# Side-chain substitutions in a minibinder against a YqcC-like protein

A tryptophan on a target helix marks the site, a largely nonpolar surface bordered by loops that carry acidic residues. The target is a YqcC-like domain-containing protein from Gammaproteobacteria, and the binder is a helical, 76-residue minibinder. All structures and binding outcomes here are computed, and none is measured.

Target sequence: MEKVEYQIADLLLAIETEMRRLALWGEQPPEPERLESLVPFCHDTLEFHQWLQWVFLPQMKRLLENGQTLPTECDIYPLAEYSFNQQPTDAAQLLTLILNFDRLISRNN

Starting binder sequence: MSYEEEADDFMENHPEVIEEIREEYRERNGGEDVSDEDLRRALAKAYRKVGSFFPPPAHFMQAALILALHYLDQMR

Co-folded model of the target and the binder:
Amino acid sequence: MEKVEYQIADLLLAIETEMRRLALWGEQPPEPERLESLVPFCHDTLEFHQWLQWVFLPQMKRLLENGQTLPTECDIYPLAEYSFNQQPTDAAQLLTLILNFDRLISRNN
Amino acid sequence: MSYEEEADDFMENHPEVIEEIREEYRERNGGEDVSDEDLRRALAKAYRKVGSFFPPPAHFMQAALILALHYLDQMR
Repeated sequence: MEKVEYQIADLLLAIETEMRRLALWGEQPPEPERLESLVPFCHDTLEFHQWLQWVFLPQMKRLLENGQTLPTECDIYPLAEYSFNQQPTDAAQLLTLILNFDRLISRNN
Repeated sequence: MSYEEEADDFMENHPEVIEEIREEYRERNGGEDVSDEDLRRALAKAYRKVGSFFPPPAHFMQAALILALHYLDQMR
């Protein structure tokens, strides 16, 4: 595993750990309809933290575990900032971890 | 499919999201309409930066709105 991949794996773990600390980590997956919804934005979609837990983190873990090529660009921080600023309880550390993740993935640009 | 082609497809198939982006852009920019070219460019960037993390497509619609407005603001 490349040094950067080790750093990415550590950040993914730190993101999960912080989500658990903030009580943003659900124990049951969202209903399948929410995960597969094709309905326009006026219907329920995943909350950003649910997307992190059930879509983003598993996808990144899968890429690392399978030795697959990682993305060279990533910019999820604007989504995180928008979501957590709507109800800003104490997400500053999580936002920092997400920014660090974006920067680490995008370091060649 | 190129990111520009993905953006074109999005603009054609999701007119309600596009109208929401245009309305919010006008509100932020003194009533100025966003050009189709700038909108396509912003959506193509959203596909490039985040699109590979959003299967299925429904999750990308909300992200596309947020990111397009974010990138359009940077283009000014």

Each step alters the best design so far, initially the starting binder.

## 1. Lys49Trp/Phe54Ile/His59Asp

With Lys49Trp/Phe54Ile/His59Asp on the binder, predicted binding falls sharply. Originally, Lys49 forms a salt bridge with target Glu73, Phe54 rests against target Trp51 and Leu79, and His59 hydrogen-bonds to the target backbone at Arg34 and Leu35. The variant cannot be placed reliably, and no single substitution can be blamed.

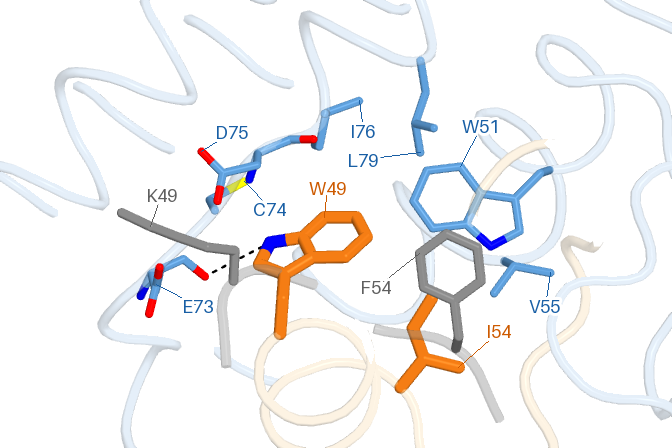
Lys49Trp and Phe54Ile, with old side chains gray, new ones orange, and target residues including Trp51, Glu73 and Leu79 blue. Each close-up shows one of several predicted models, with close polar atoms joined by dashes; the text counts only contacts that most of the models share.

## 2. Ala46Thr/Val50Ile/His59Asp

The effect of Ala46Thr/Val50Ile/His59Asp is a reduction in predicted binding. Position 46 has no stable contact either way, and Ile50 only grazes target Asp75 and Ile76, against which valine packs. Asp59 still meets target Leu46 but lacks histidine's hydrogen bonds, perhaps because a carboxylate cannot donate to backbone carbonyls. The individual effects remain unresolved.

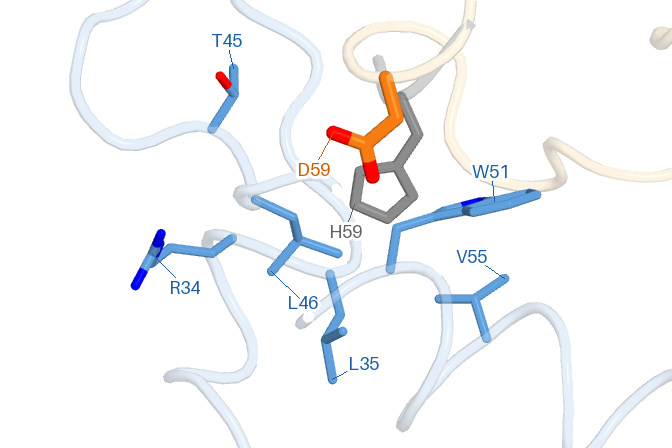
His59Asp beside target Arg34, Leu35 and Leu46.

## 3. Val50Asn

Between the best design so far and the Val50Asn variant, the former is the better predicted binder. Asn50 gains a hydrogen bond to the backbone of target Asp75 but leaves Ile76, and binder Gln62 loses its hydrogen bond to target Thr45. The polar contact apparently fails to replace valine's nonpolar packing.

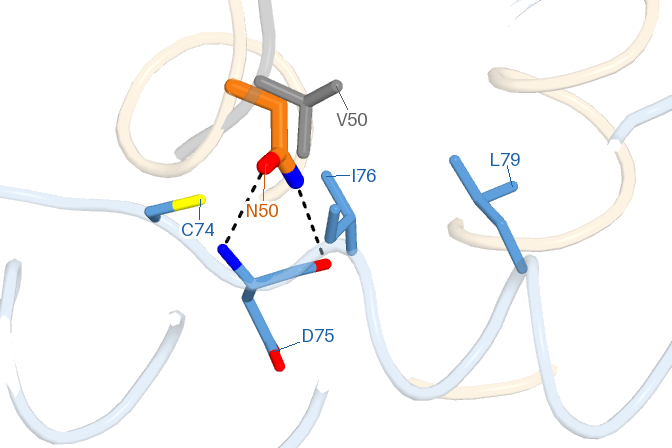
Val50Asn near target Asp75 and Ile76.

## 4. Phe53Met

Phe53Met sends predicted binding steeply down. The binder's phenylalanine sits among target Trp51, Phe56, Met60, Pro71 and Cys74, whereas the variant finds no dependable binding mode. Methionine is also hydrophobic, so this pocket probably needs the shape and rigidity of a ring.

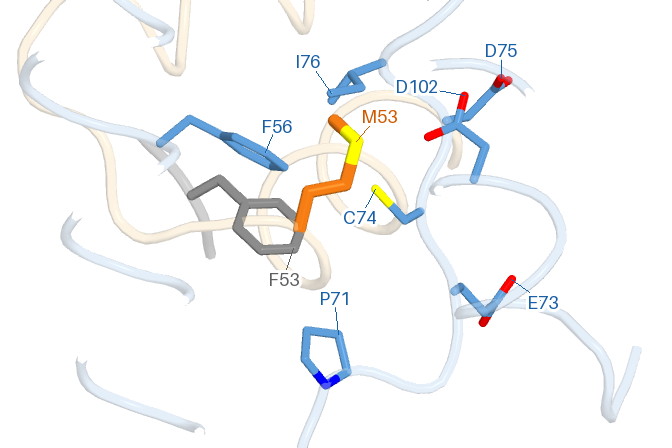
Phe53Met laid onto the earlier design's pose, with target Phe56, Pro71 and Cys74.

## 5. Val17Asn

The modelled effect of Val17Asn is weaker binding. Both side chains only brush target Phe41, and binder Gln62 again loses its hydrogen bond to target Thr45. These contacts do not clearly explain the decline.

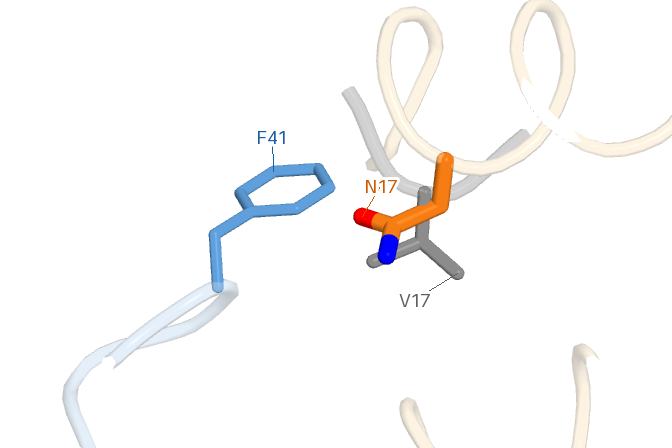
Val17Asn next to target Phe41.

## 6. Ile66Tyr

Of the Ile66Tyr variant and the best design so far, the latter is predicted to bind far better. Tyr66 keeps isoleucine's contacts with target Leu79 and Tyr82 and also reaches Phe41, while binder Val17 gains target Pro40. The added contacts leave the loss unexplained, although a long phenol may fit poorly here.

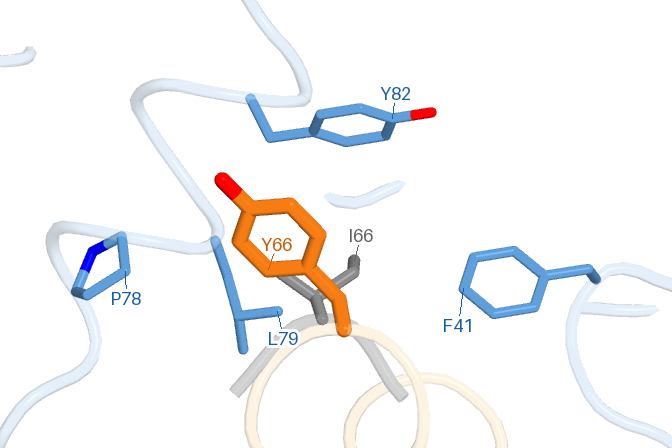
Ile66Tyr among target Phe41, Leu79 and Tyr82.

## 7. Tyr71Asn

With Tyr71Asn, computed binding drops greatly. The hydrogen bond to target Asp75 disappears, presumably because asparagine is too short. The binder also shifts: its Phe53 leaves target Trp51 and Phe56, and its Phe54 trades target Leu79 for Phe56 and Gln59. Tyr71 may therefore help hold the binder in register.

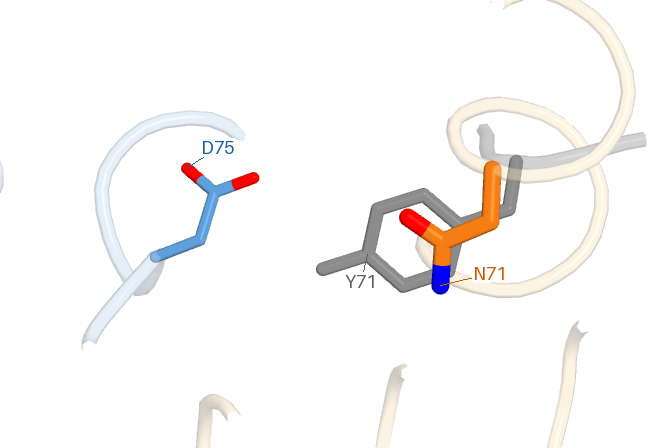
Tyr71Asn with target Asp75.

## 8. Val50Thr/Phe54Glu/Tyr71Asn

The result of Val50Thr/Phe54Glu/Tyr71Asn is a large reduction in predicted binding, with no trustworthy placement of the binder. Tyr71Asn is damaging alone, so the other substitutions cannot be judged, though a charged Glu54 would seem ill suited to target Trp51 and Leu79.

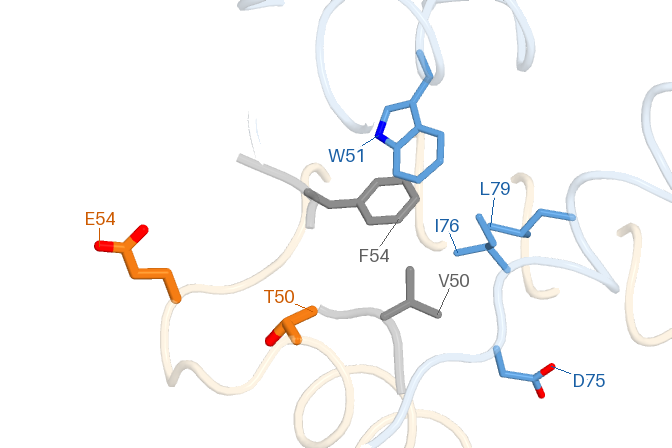
Val50Thr and Phe54Glu laid onto the earlier design's pose, with target Trp51, Asp75, Ile76 and Leu79.

## 9. Glu20Val/Ser52Ala/Leu67Phe

Set against Glu20Val/Ser52Ala/Leu67Phe, the best design so far is much the stronger predicted binder. Beforehand, Glu20 contacts target Phe41, Ser52 skims target Gln59, and Leu67 lies on target Pro78 and Leu79. A ring at 67 might crowd that surface, but the variant's position is too uncertain to establish a cause.

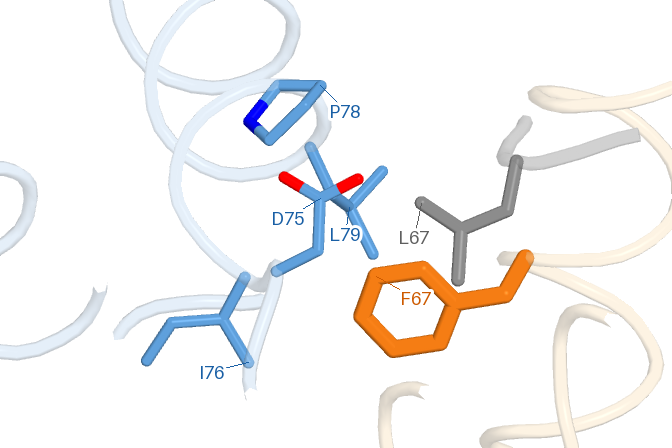
Leu67Phe beside target Pro78 and Leu79.

## 10. His14Phe/Ser52Pro/Pro56Gln

His14Phe/Ser52Pro/Pro56Gln raises predicted binding, and all three substitutions are carried forward. The backbone of Pro52 hydrogen-bonds to target Gln59, which serine hardly reaches. Gln56 retains proline's contacts with target Leu35 and Glu36, and position 14 still lacks a lasting contact. Binder Pro55 and Tyr71 gain packing against target Val55 and Asp75, respectively.

Proline at 52 may fix a favorable backbone shape, but no variant isolates it. Binder Gln62 loses its hydrogen bond to target Thr45 here too, so that bond appears dispensable.

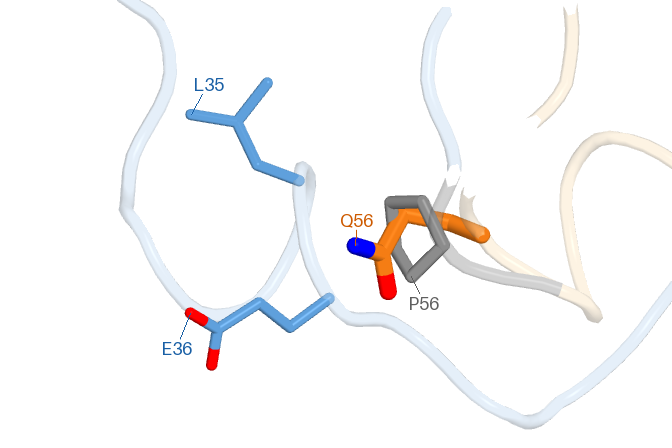
Pro56Gln near target Leu35 and Glu36.

## 11. Phe53Tyr

The effect of Phe53Tyr, judged against the new best design, is an improvement in predicted binding, and it is kept. Tyr53 preserves the ring's contacts with target Trp51, Phe56, Met60, Pro71 and Cys74. Its backbone gives up a hydrogen bond to Trp51, but its hydroxyl forms one with the backbone of target Glu73. The gain plausibly comes from satisfying a polar group without sacrificing packing. Binder Pro52 also comes to rest on target Pro71.

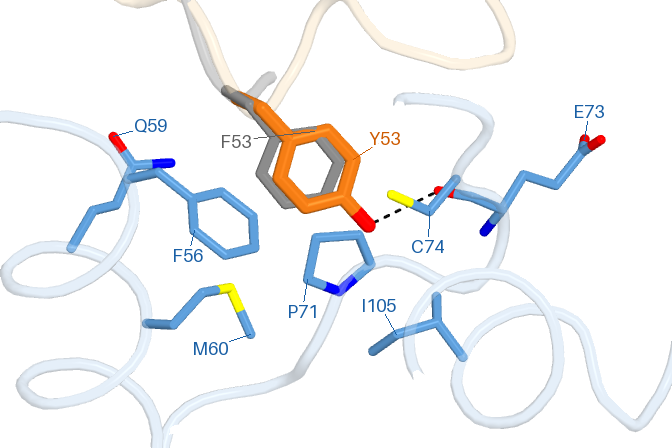
Phe53Tyr among target Phe56, Met60, Pro71 and Glu73.

## 12. Arg48His

Of the Arg48His variant and the best design so far, neither is predicted to bind better, so arginine stays. His48 still touches target Glu73 but forms no salt bridge, suggesting that this charge pair contributes little.

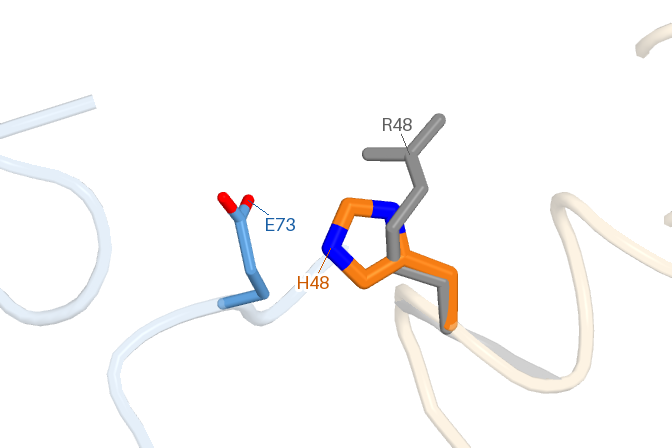
Arg48His with target Glu73.

## 13. Glu23Arg

Glu23Arg leaves predicted binding flat and is not kept. Neither side chain engages the target consistently, which probably explains why the charge reversal is tolerated.

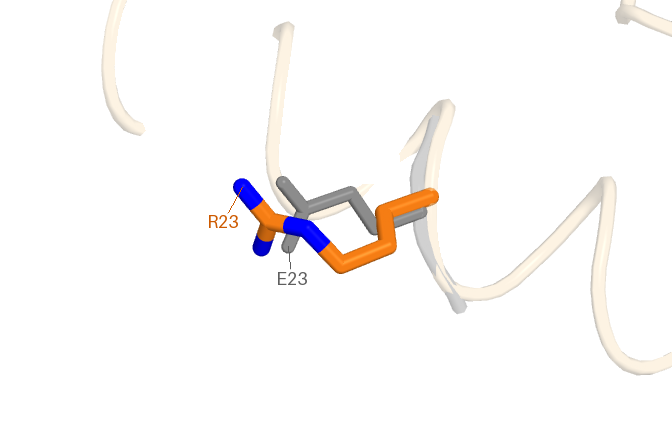
Glu23Arg, with no target residue close enough to draw.

## 14. Ala58Gly

The computed effect of Ala58Gly on binding is neutral, and alanine is retained. Glycine gives up packing against target Ser37 and Leu38, while its backbone hydrogen-bonds to Ser37, possibly an even exchange.

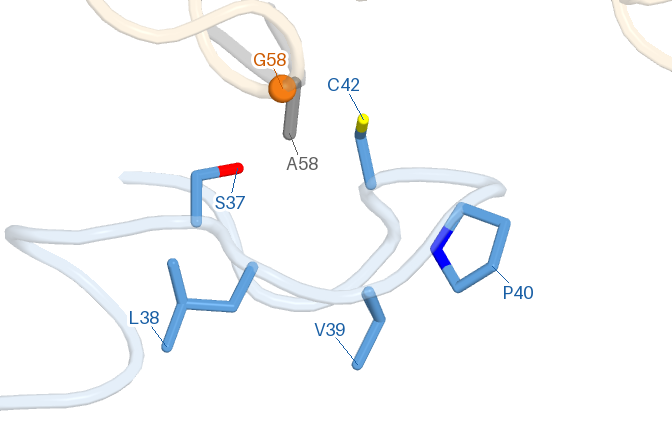
Ala58Gly beside target Ser37 and Leu38.

## 15. Ala58Arg

Between Ala58Arg and the best design so far, the prediction favors neither, and alanine again stays. Arg58 keeps target Ser37, loses Leu38 and hydrogen-bonds to the backbone of Val39. This target loop seems to accommodate side chains of very different sizes.

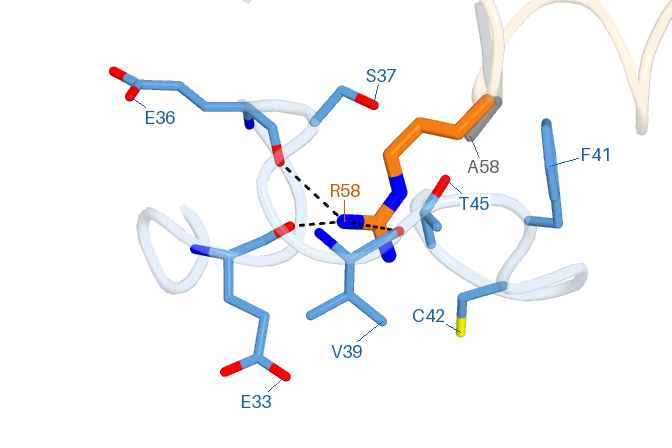
Ala58Arg near target Ser37 and Val39.

## 16. Phe54Leu

With Phe54Leu, predicted binding is far lower. Leucine reaches target Trp51 but no longer Leu79. Binder Val50 and Tyr53 lose target Asp75 and Trp51, respectively, and Pro52 loses its hydrogen bond to target Gln59. New contacts from binder His59 and Gln62 do not compensate. The phenyl ring likely seats this whole segment by spanning Trp51 and Leu79.

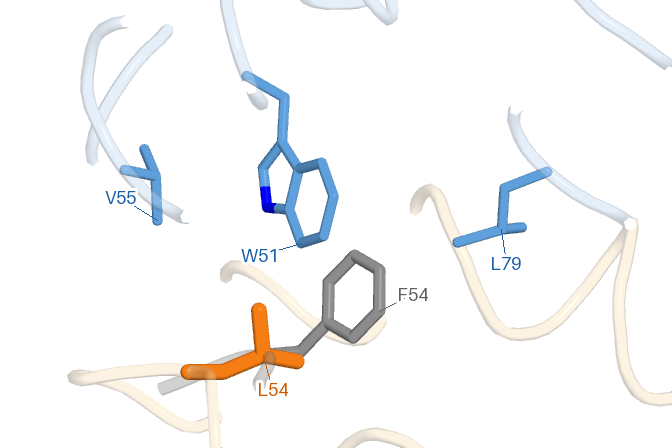
Phe54Leu with target Trp51, Val55 and Leu79.

## 17. Tyr53Trp

The effect of Tyr53Trp is a large loss of predicted binding. Tryptophan touches the same pocket residues but lacks the hydrogen bond to the target's Glu73 backbone. Since phenylalanine lacks it too, the indole's bulk may add to the penalty.

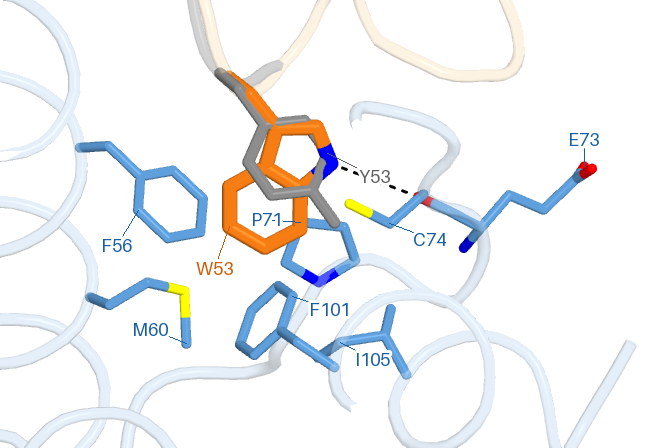
Tyr53Trp among target Phe56, Met60, Pro71 and Glu73.

## 18. Pro52Tyr/Phe54Ala/His70Gln

Compared with Pro52Tyr/Phe54Ala/His70Gln, the best design so far is by far the better predicted binder. Tyr52 keeps proline's contacts and adds target Leu63, and Gln70 stays on target Pro78. Ala54, however, loses target Trp51 and Leu79, and binder His59 no longer packs against target Leu35 and Leu46. Step 16 makes the missing ring the likeliest cause, although it is not isolated here.

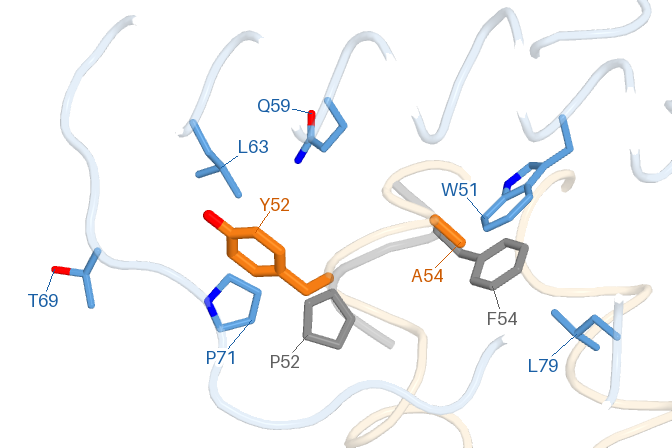
Pro52Tyr and Phe54Ala with target Trp51, Gln59, Leu63 and Leu79.

## The final design and what the target favors

The best design overall comes from step 11 and carries His14Phe/Ser52Pro/Phe53Tyr/Pro56Gln. Its interface is modelled with confidence, and it is predicted to bind far better than the start.

Final binder sequence: MSYEEEADDFMENFPEVIEEIREEYRERNGGEDVSDEDLRRALAKAYRKVGPYFPQPAHFMQAALILALHYLDQMR

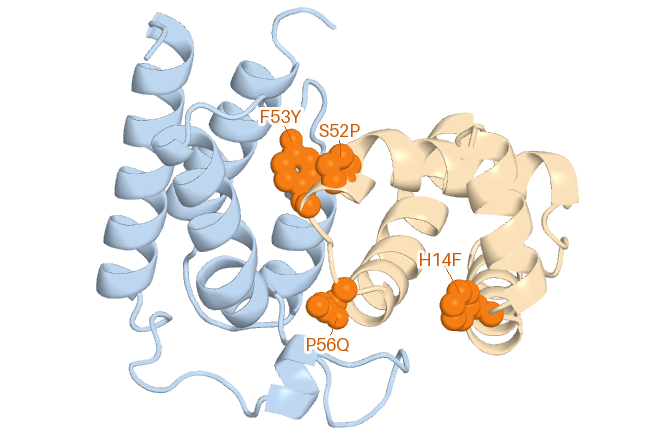
The final complex, with the target pale blue, the binder pale orange, and side chains that differ from the start as orange spheres.

The predictions favor adjacent aromatic residues on the binder. Tyrosine at 53 fills the pocket lined by target Trp51, Phe56 and Met60 while bonding to the Glu73 backbone, and phenylalanine at 54 bridges target Trp51 and Leu79. Around them, the models prefer valine at 50, isoleucine at 66 and a tyrosine at 71 that reaches target Asp75. Binder Pro52, His59 and Leu67 also look suitable, though the evidence comes only from combined substitutions.

Binder positions 23, 48 and 58 tolerate the changes tried. The predictions disfavor methionine or tryptophan at 53, smaller side chains at 54, tyrosine at 66, and asparagine at 17, 50 or 71.